A nanobody against a fungal ABM domain protein

The starting design is a 114-residue nanobody modelled against a mostly helical patch of an ABM domain-containing protein from Sordariomycetes. All structures and binding effects here are computed rather than measured, and they may be mistaken.

Target sequence: MSASKPELAFQVTIHLAPEDVDKFLEISRPAFERIKSEPGLTFFELYRSPEDPGALSWSEKWTESIEYILQEHVNKDYMKEYLAATEPMFTKPREVKFLNPIGPPFYYQKA

Starting nanobody: DVQLQESGGGLVQAGGSLRLSCAASGSISDFFLIGWWRQAPGKEREFVARITRRGSTRLADSVKGRFTISIDSAENTLALQMNRLKPEDTAVYYCFALGSRLYWGQGTQVTVSS

Folding the sequences together gives this model.
Amino acid sequence: MSASKPELAFQVTIHLAPEDVDKFLEISRPAFERIKSEPGLTFFELYRSPEDPGALSWSEKWTESIEYILQEHVNKDYMKEYLAATEPMFTKPREVKFLNPIGPPFYYQKA
Amino acid sequence: DVQLQESGGGLVQAGGSLRLSCAASGSISDFFLIGWWRQAPGKEREFVARITRRGSTRLADSVKGRFTISIDSAENTLALQMNRLKPEDTAVYYCFALGSRLYWGQGTQVTVSS
Repeated sequence: MSASKPELAFQVTIHLAPEDVDKFLEISRPAFERIKSEPGLTFFELYRSPEDPGALSWSEKWTESIEYILQEHVNKDYMKEYLAATEPMFTKPREVKFLNPIGPPFYYQKA
Repeated sequence: DVQLQESGGGLVQAGGSLRLSCAASGSISDFFLIGWWRQAPGKEREFVARITRRGSTRLADSVKGRFTISIDSAENTLALQMNRLKPEDTAVYYCFALGSRLYWGQGTQVTVSS
């Protein structure tokens, strides 16, 4: 059943010193746990690059608009704390791509 | 429990300089990294600069070439040297430290008049 609201996806890549990856995961864990309570969040997964050990990426999917993300979500207190703690760890600015899912048949998740 | 205390803020004319200091209640070299955020009236906090335990520094593009961050181990203080100040540097400057968690100072006001 498709959602009644538009779907948004975005992908984030951050850049850390390779030895700082474990610290990033430790510091960011409360935010990644808290975001699961957001009614608009429908998916996230974190990835590590096999080619660049200091690069982490993740994907998020939302039943919210890009305007909601930029104007409301990132301004929530836990998001502000997460950003303030983690941004100083980066070796260069984060990369963000905003995307729209194409939908079936170009979606599949095996049970 | 970590406490951070900023000092050195004030009023300065554009083109001038200020030096901010941040004293920590524990050894400053024990933090993973330590640095400065700032917040201008009506704006979100903006990253300014940080230095890691290993001595690596990063400054925001808006302050590169004008600001310098350093640690004085003998005084157990973090410093931010701010040169060629502009009115847009006007903000409350917050010392922060990342250890077991994120710790914040109370902030010190910097006002740059034209």

Residues are numbered sequentially along each chain, without an antibody numbering scheme.

The nanobody's framework residues Trp37, Phe47 and Trp104, with Leu33 of CDR1 and Phe96 and Leu102 of CDR3, cover the target's Ala84, Ala85, Pro88 and Met89. Its Trp37, Arg50 and Arg58 hydrogen-bond to the target backbone along this stretch, and its Glu44 forms a salt bridge with target Lys80. Its Phe32, Arg54, Leu98 and Gly99 reach a second helical stretch, from target Glu19 to Ile27.

Each round makes substitutions in the reference, the best design so far, and is compared with it.

1. Do F32K, R50A and F96Y together do anything to predicted binding? Yes, they weaken it. In the reference, Phe32 rests against the target's Asp20, Lys23 and Met89, while Arg50 and Phe96 touch target Pro88, with Arg50 also hydrogen-bonding to its backbone. Alanine cannot supply that side-chain bond, and the other changes add polarity at packed positions. The variant has no reliable pose, and no one substitution can be blamed.

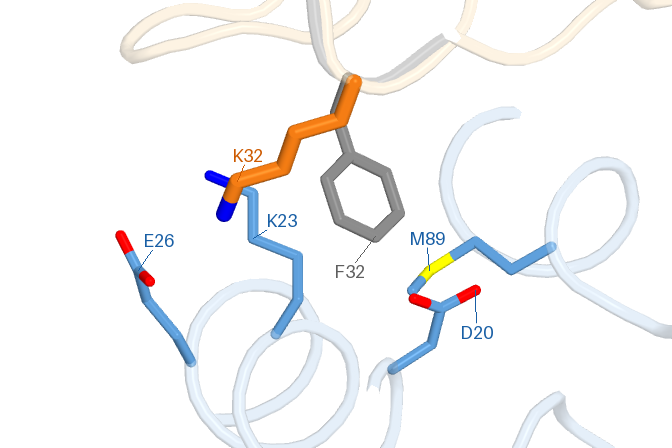
F32K, overlaid on the reference pose near target Asp20, Lys23, Glu26 and Met89, with the old side chain gray, the new one orange and target residues blue. Each close-up shows one of several predicted models, with close polar atoms joined by dashes; the text goes by what most predictions agree on, which may be fewer bonds.

2. Does predicted binding rise after R54S, L98F and S100A? No, it falls. Arg54 in CDR2 forms salt bridges with the target's Glu19 and Asp20, Leu98 lies against target Ile27 and Met89, and Ser100 only grazes the target. Lost charge or crowding by the new ring could each contribute, but the model cannot place the variant with confidence.

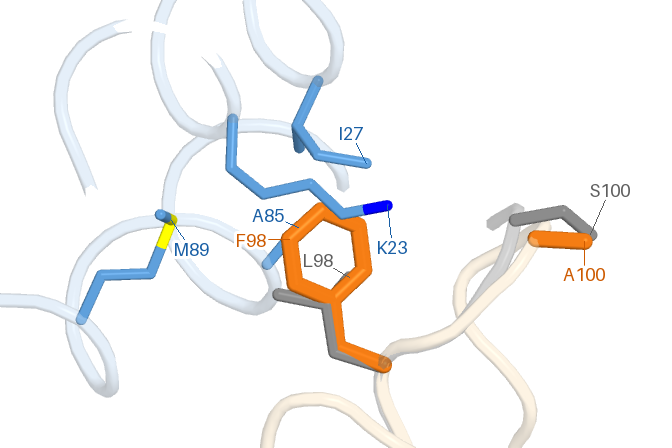
L98F and S100A, overlaid on the reference pose near target Lys23, Ile27, Ala85 and Met89.

3. Is the F32K, R50Y, G99I variant a predicted improvement over the reference? No, it is a step backward, with an uncertain pose. Positions 32 and 50 again lose their original side chains. Gly99 hydrogen-bonds through its backbone to target Lys23, and a bulky, branched isoleucine might strain that part of CDR3, though its effect is not isolated.

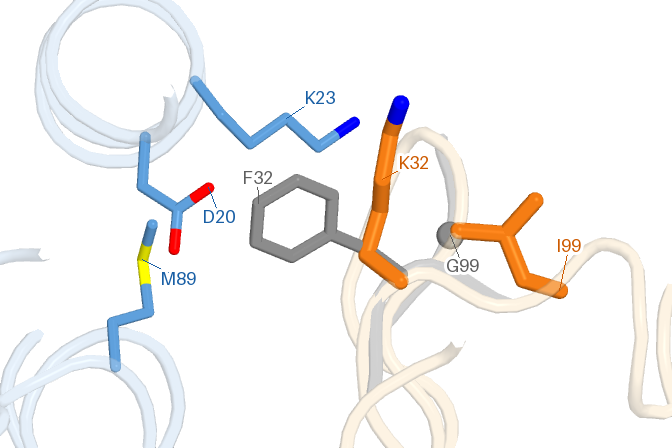
F32K and G99I, overlaid on the reference pose near target Asp20, Lys23 and Met89.

4. True or false: would the L33I variant be expected to outperform the reference? False, it is predicted to underperform. Leu33 sits against the target's Pro88 and Met89, and with isoleucine no dependable pose emerges. The two side chains are equally large and similarly hydrophobic, so shape probably matters here: isoleucine branches closer to the backbone.

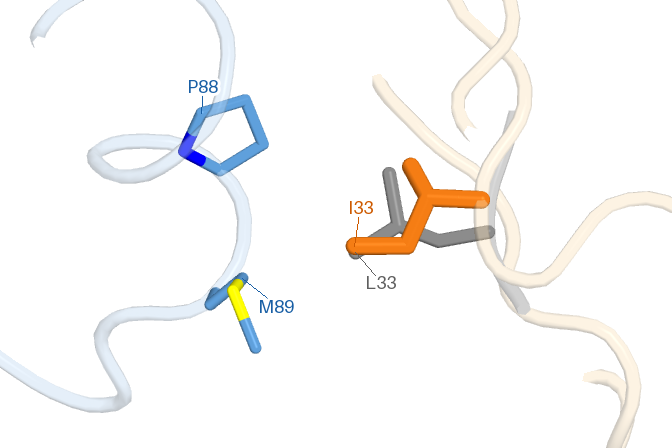
L33I beside target Pro88 and Met89.

5. Is the R50K, L102R variant predicted to bind less well than the reference? Yes, less well, and its placement is unresolved. Lysine keeps the charge of Arg50 but may not reproduce its hydrogen bond to the backbone of target Pro88. Leu102 covers the target's Ala84 and Ala85, a small nonpolar surface that seems ill suited to arginine. Either change could be responsible.

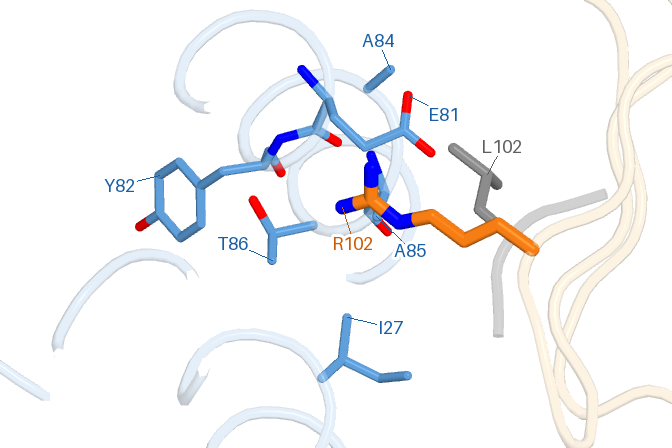
L102R, overlaid on the reference pose near target Ile27, Glu81, Tyr82, Ala84, Ala85 and Thr86.

6. Do T52N, L98V and G99S leave the target more firmly bound in the model? Yes, far more firmly, and this variant becomes the reference. Val98 keeps the contact with target Ile27 but trades target Met89 for Ala85, and the nanobody's Leu33 also loses touch with Met89. Ser99 retains the backbone hydrogen bond to target Lys23, while position 52 makes no lasting contact before or after. A shorter side chain at 98 and a less flexible residue at 99 may seat CDR3 better, but the three changes share the credit.

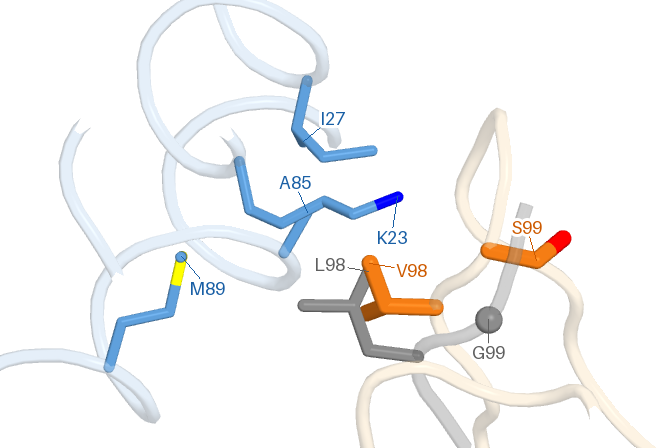
L98V and G99S beside target Lys23, Ile27, Ala85 and Met89.

7. Do F32Y and R58K have any effect on computed binding? Yes, they weaken it greatly, leaving no trustworthy pose. Tyrosine adds a hydroxyl to the ring lying against the target's Asp20, Lys23 and Met89. In the reference, Arg58 of CDR2 hydrogen-bonds to the backbone of target Pro88 and Phe90, which lysine's single amino group may struggle to bridge. Both changes look conservative, and their effects cannot be separated.

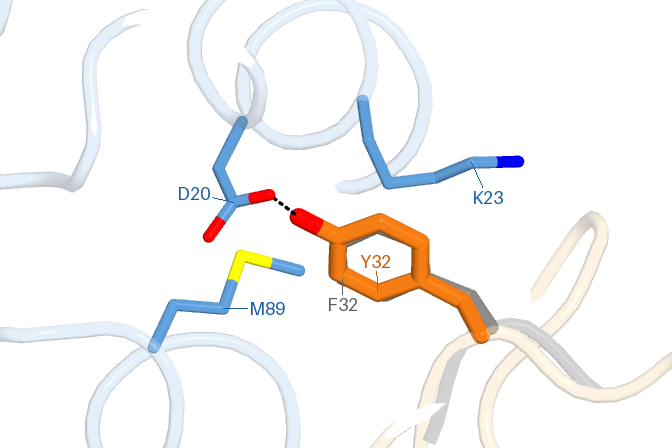
F32Y beside target Asp20, Lys23 and Met89.

8. Is binding predicted to rise after L102Y? No, it falls sharply. Leu102 now fits against the target's Glu81, Ala84 and Ala85, whereas the tyrosine variant cannot be positioned reliably. A large, rigid ring is probably a poor match for this closely approached helix face.

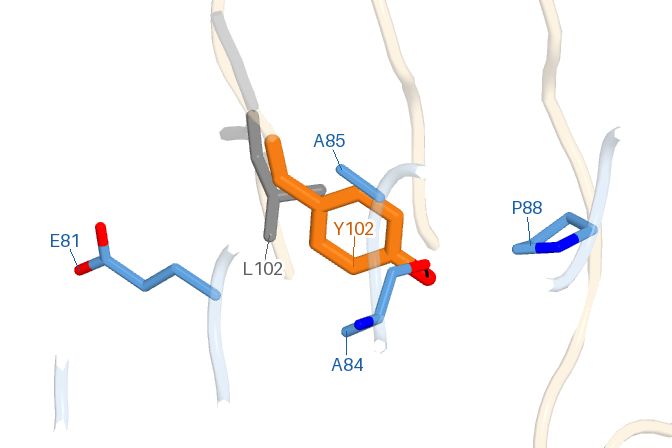
L102Y beside target Glu81, Ala84, Ala85 and Pro88.

9. Does R101S improve on the reference in the predictions? No, it is a large step backward. Arginine and serine at this CDR3 position both merely brush target Ile27, but the nanobody's neighboring Leu102 loses its contact with target Ala84. Arg101 may support the loop or supply useful charge, although the contacts hardly explain so large a drop.

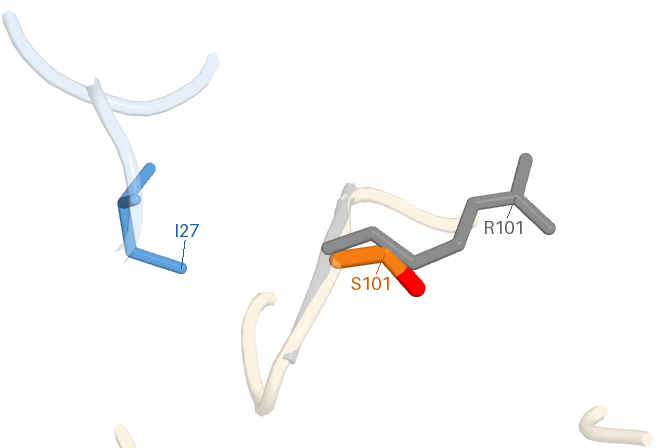
R101S beside target Ile27.

10. Is it true that the F32S, R50L, R101W variant would be expected to outperform the reference? No, it is predicted to do far worse, with no clear pose. Serine removes the ring that meets the target's Asp20, Lys23 and Met89, and leucine cannot make Arg50's hydrogen bond to target Pro88. Tryptophan replaces Arg101, whose loss was already costly in round 9. All three are plausible contributors.

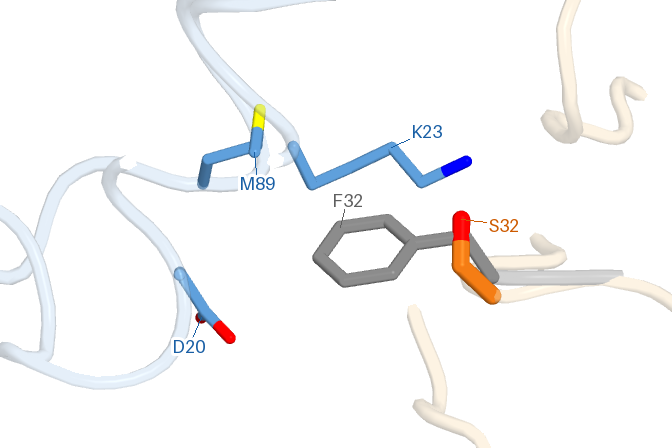
F32S, overlaid on the reference pose near target Asp20, Lys23 and Met89.

11. Does the R54K, R58T, F96N variant bind less well than the reference in the model? Yes, much less well, and where it sits is uncertain. Lysine keeps a positive charge where Arg54 pairs with the target's Glu19 and Asp20. Threonine is probably too short for Arg58's bonds to the backbone of target Pro88 and Phe90, and asparagine takes away the Phe96 ring that covers Pro88. This round alone cannot apportion the loss.

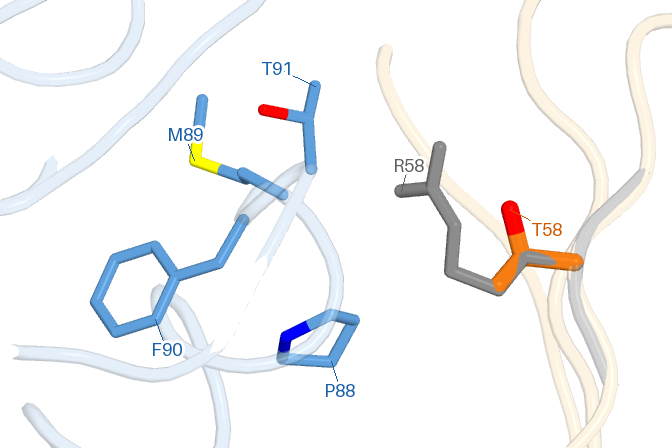
R58T, overlaid on the reference pose near target Pro88, Met89, Phe90 and Thr91.

12. Might F32R leave the target more firmly bound in the predictions? No, far less firmly, and the model settles on no convincing pose. This round isolates Phe32. Arginine could in principle pair with target Asp20, but it also brings positive charge near target Lys23 and gives up the ring against target Met89. Nonpolar packing appears to matter more, consistent with the earlier losses in variants carrying lysine, serine or tyrosine here.

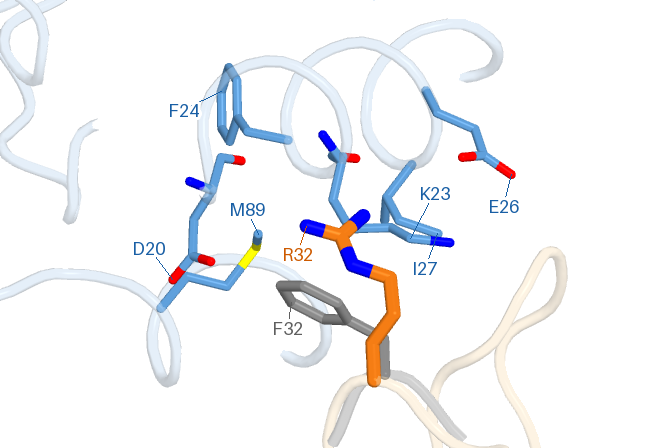
F32R, overlaid on the reference pose near target Asp20, Lys23, Phe24, Glu26, Ile27 and Met89.

13. Do S99D and L102I change predicted binding at all? Yes, they strengthen it, and both join the reference. Asp99 keeps the backbone hydrogen bond to target Lys23, and Ile102 touches the target's Glu81, Ala84 and Ala85 just as leucine did. These unchanged contacts do not explain the gain. Negative charge near the lysine or a snugger aliphatic fit could help, but neither is tested alone.

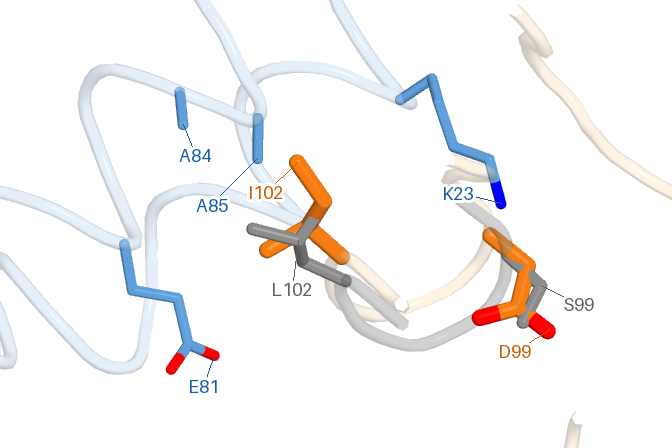
S99D and L102I beside target Lys23, Glu81, Ala84 and Ala85.

14. Does computed binding rise after R53S? Yes, it rises, and Ser53 is carried forward. Arg53 in CDR2 places a positive charge close to the target's Lys23, while serine makes no persistent contact, so relief of repulsion is the likely reason. Elsewhere, the nanobody's Arg45 gains contact with target Lys80, and its Arg50 stops packing against target Pro88 but keeps the hydrogen bond.

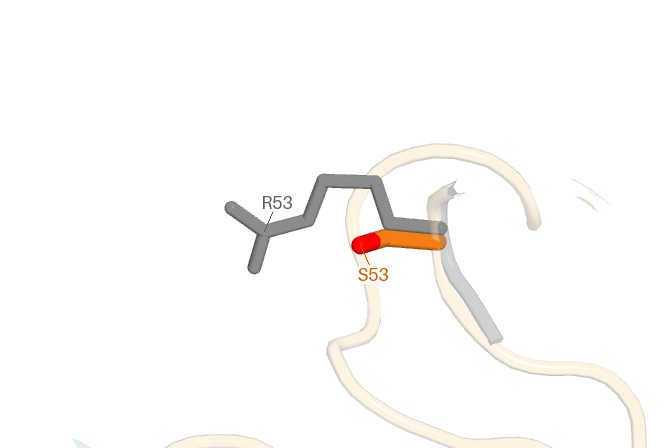
R53S, with no target residue close enough to be drawn.

15. Is the L33D, R54Y, S100N variant expected to improve on the reference? No, it is a major step backward in predicted binding, without a credible pose. Aspartate puts a charge where Leu33 meets the nonpolar ring of target Pro88, and tyrosine cannot keep Arg54's salt bridge to target Glu19. Ser100 only skims the target's Glu26 and Ile27. Given round 4, position 33 is a reasonable suspect, though unproven.

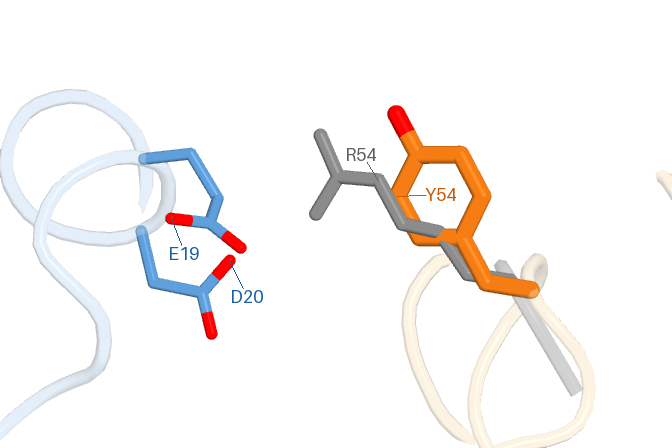
R54Y, overlaid on the reference pose near target Glu19 and Asp20.

16. True or false: would R54K alone be expected to outperform the reference? False, the two are predicted to roughly tie, and Arg54 stays. Arginine packs against target Glu19 and forms a salt bridge with it, whereas lysine makes no stable contact. That bridge therefore seems dispensable, at least while the positive charge remains, which points toward R58T or F96N as the source of the loss in round 11.

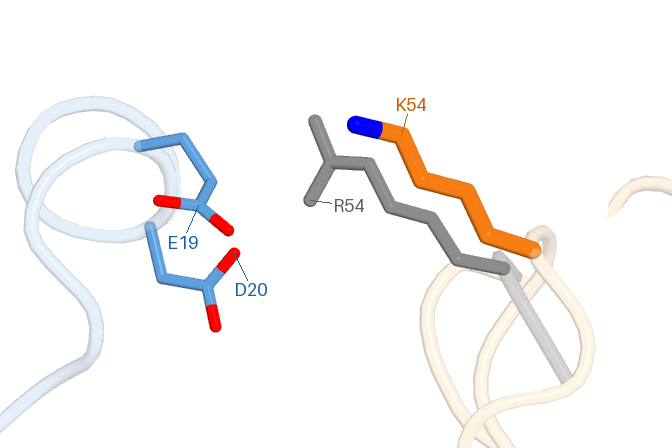
R54K beside target Glu19 and Asp20.

The best design overall comes from round 14 and carries T52N, R53S, L98V, S99D (Gly99 at the start) and L102I. It is predicted to bind far better than the starting nanobody, with moderate confidence in the modelled interface. In that model, its Arg101 forms a salt bridge with target Glu81, and its Arg45 hydrogen-bonds to the backbone of target Lys80.

Final nanobody: DVQLQESGGGLVQAGGSLRLSCAASGSISDFFLIGWWRQAPGKEREFVARINSRGSTRLADSVKGRFTISIDSAENTLALQMNRLKPEDTAVYYCFAVDSRIYWGQGTQVTVSS

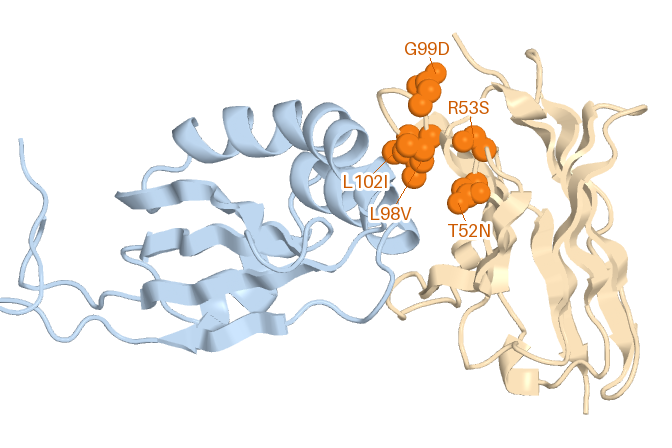
The final complex, with the target pale blue, the nanobody pale orange and the side chains that differ from the start shown as orange spheres.

The predictions favor a binder that covers the target's Ala84, Ala85 and Pro88 with well-fitted nonpolar side chains. These are leucine at 33, aromatic rings at 37, 47, 96 and 104, and compact aliphatic residues such as Val98 and Ile102. The binder's Arg50 and Arg58 hydrogen-bond to the target backbone at Pro88 and Phe90, and every variant replacing either fares worse, though neither is changed alone. The binder's Arg101, near target Glu81, is also worth keeping.

Around the target's Lys23, the predictions favor phenylalanine at binder position 32, a backbone hydrogen bond from 99, where serine and aspartate both suit, and a small neutral residue at 53. Position 54 accepts arginine or lysine. The predictions argue against positive charge at 32 or 53, tyrosine at 102, serine at 101 and even the small change of shape from leucine to isoleucine at 33.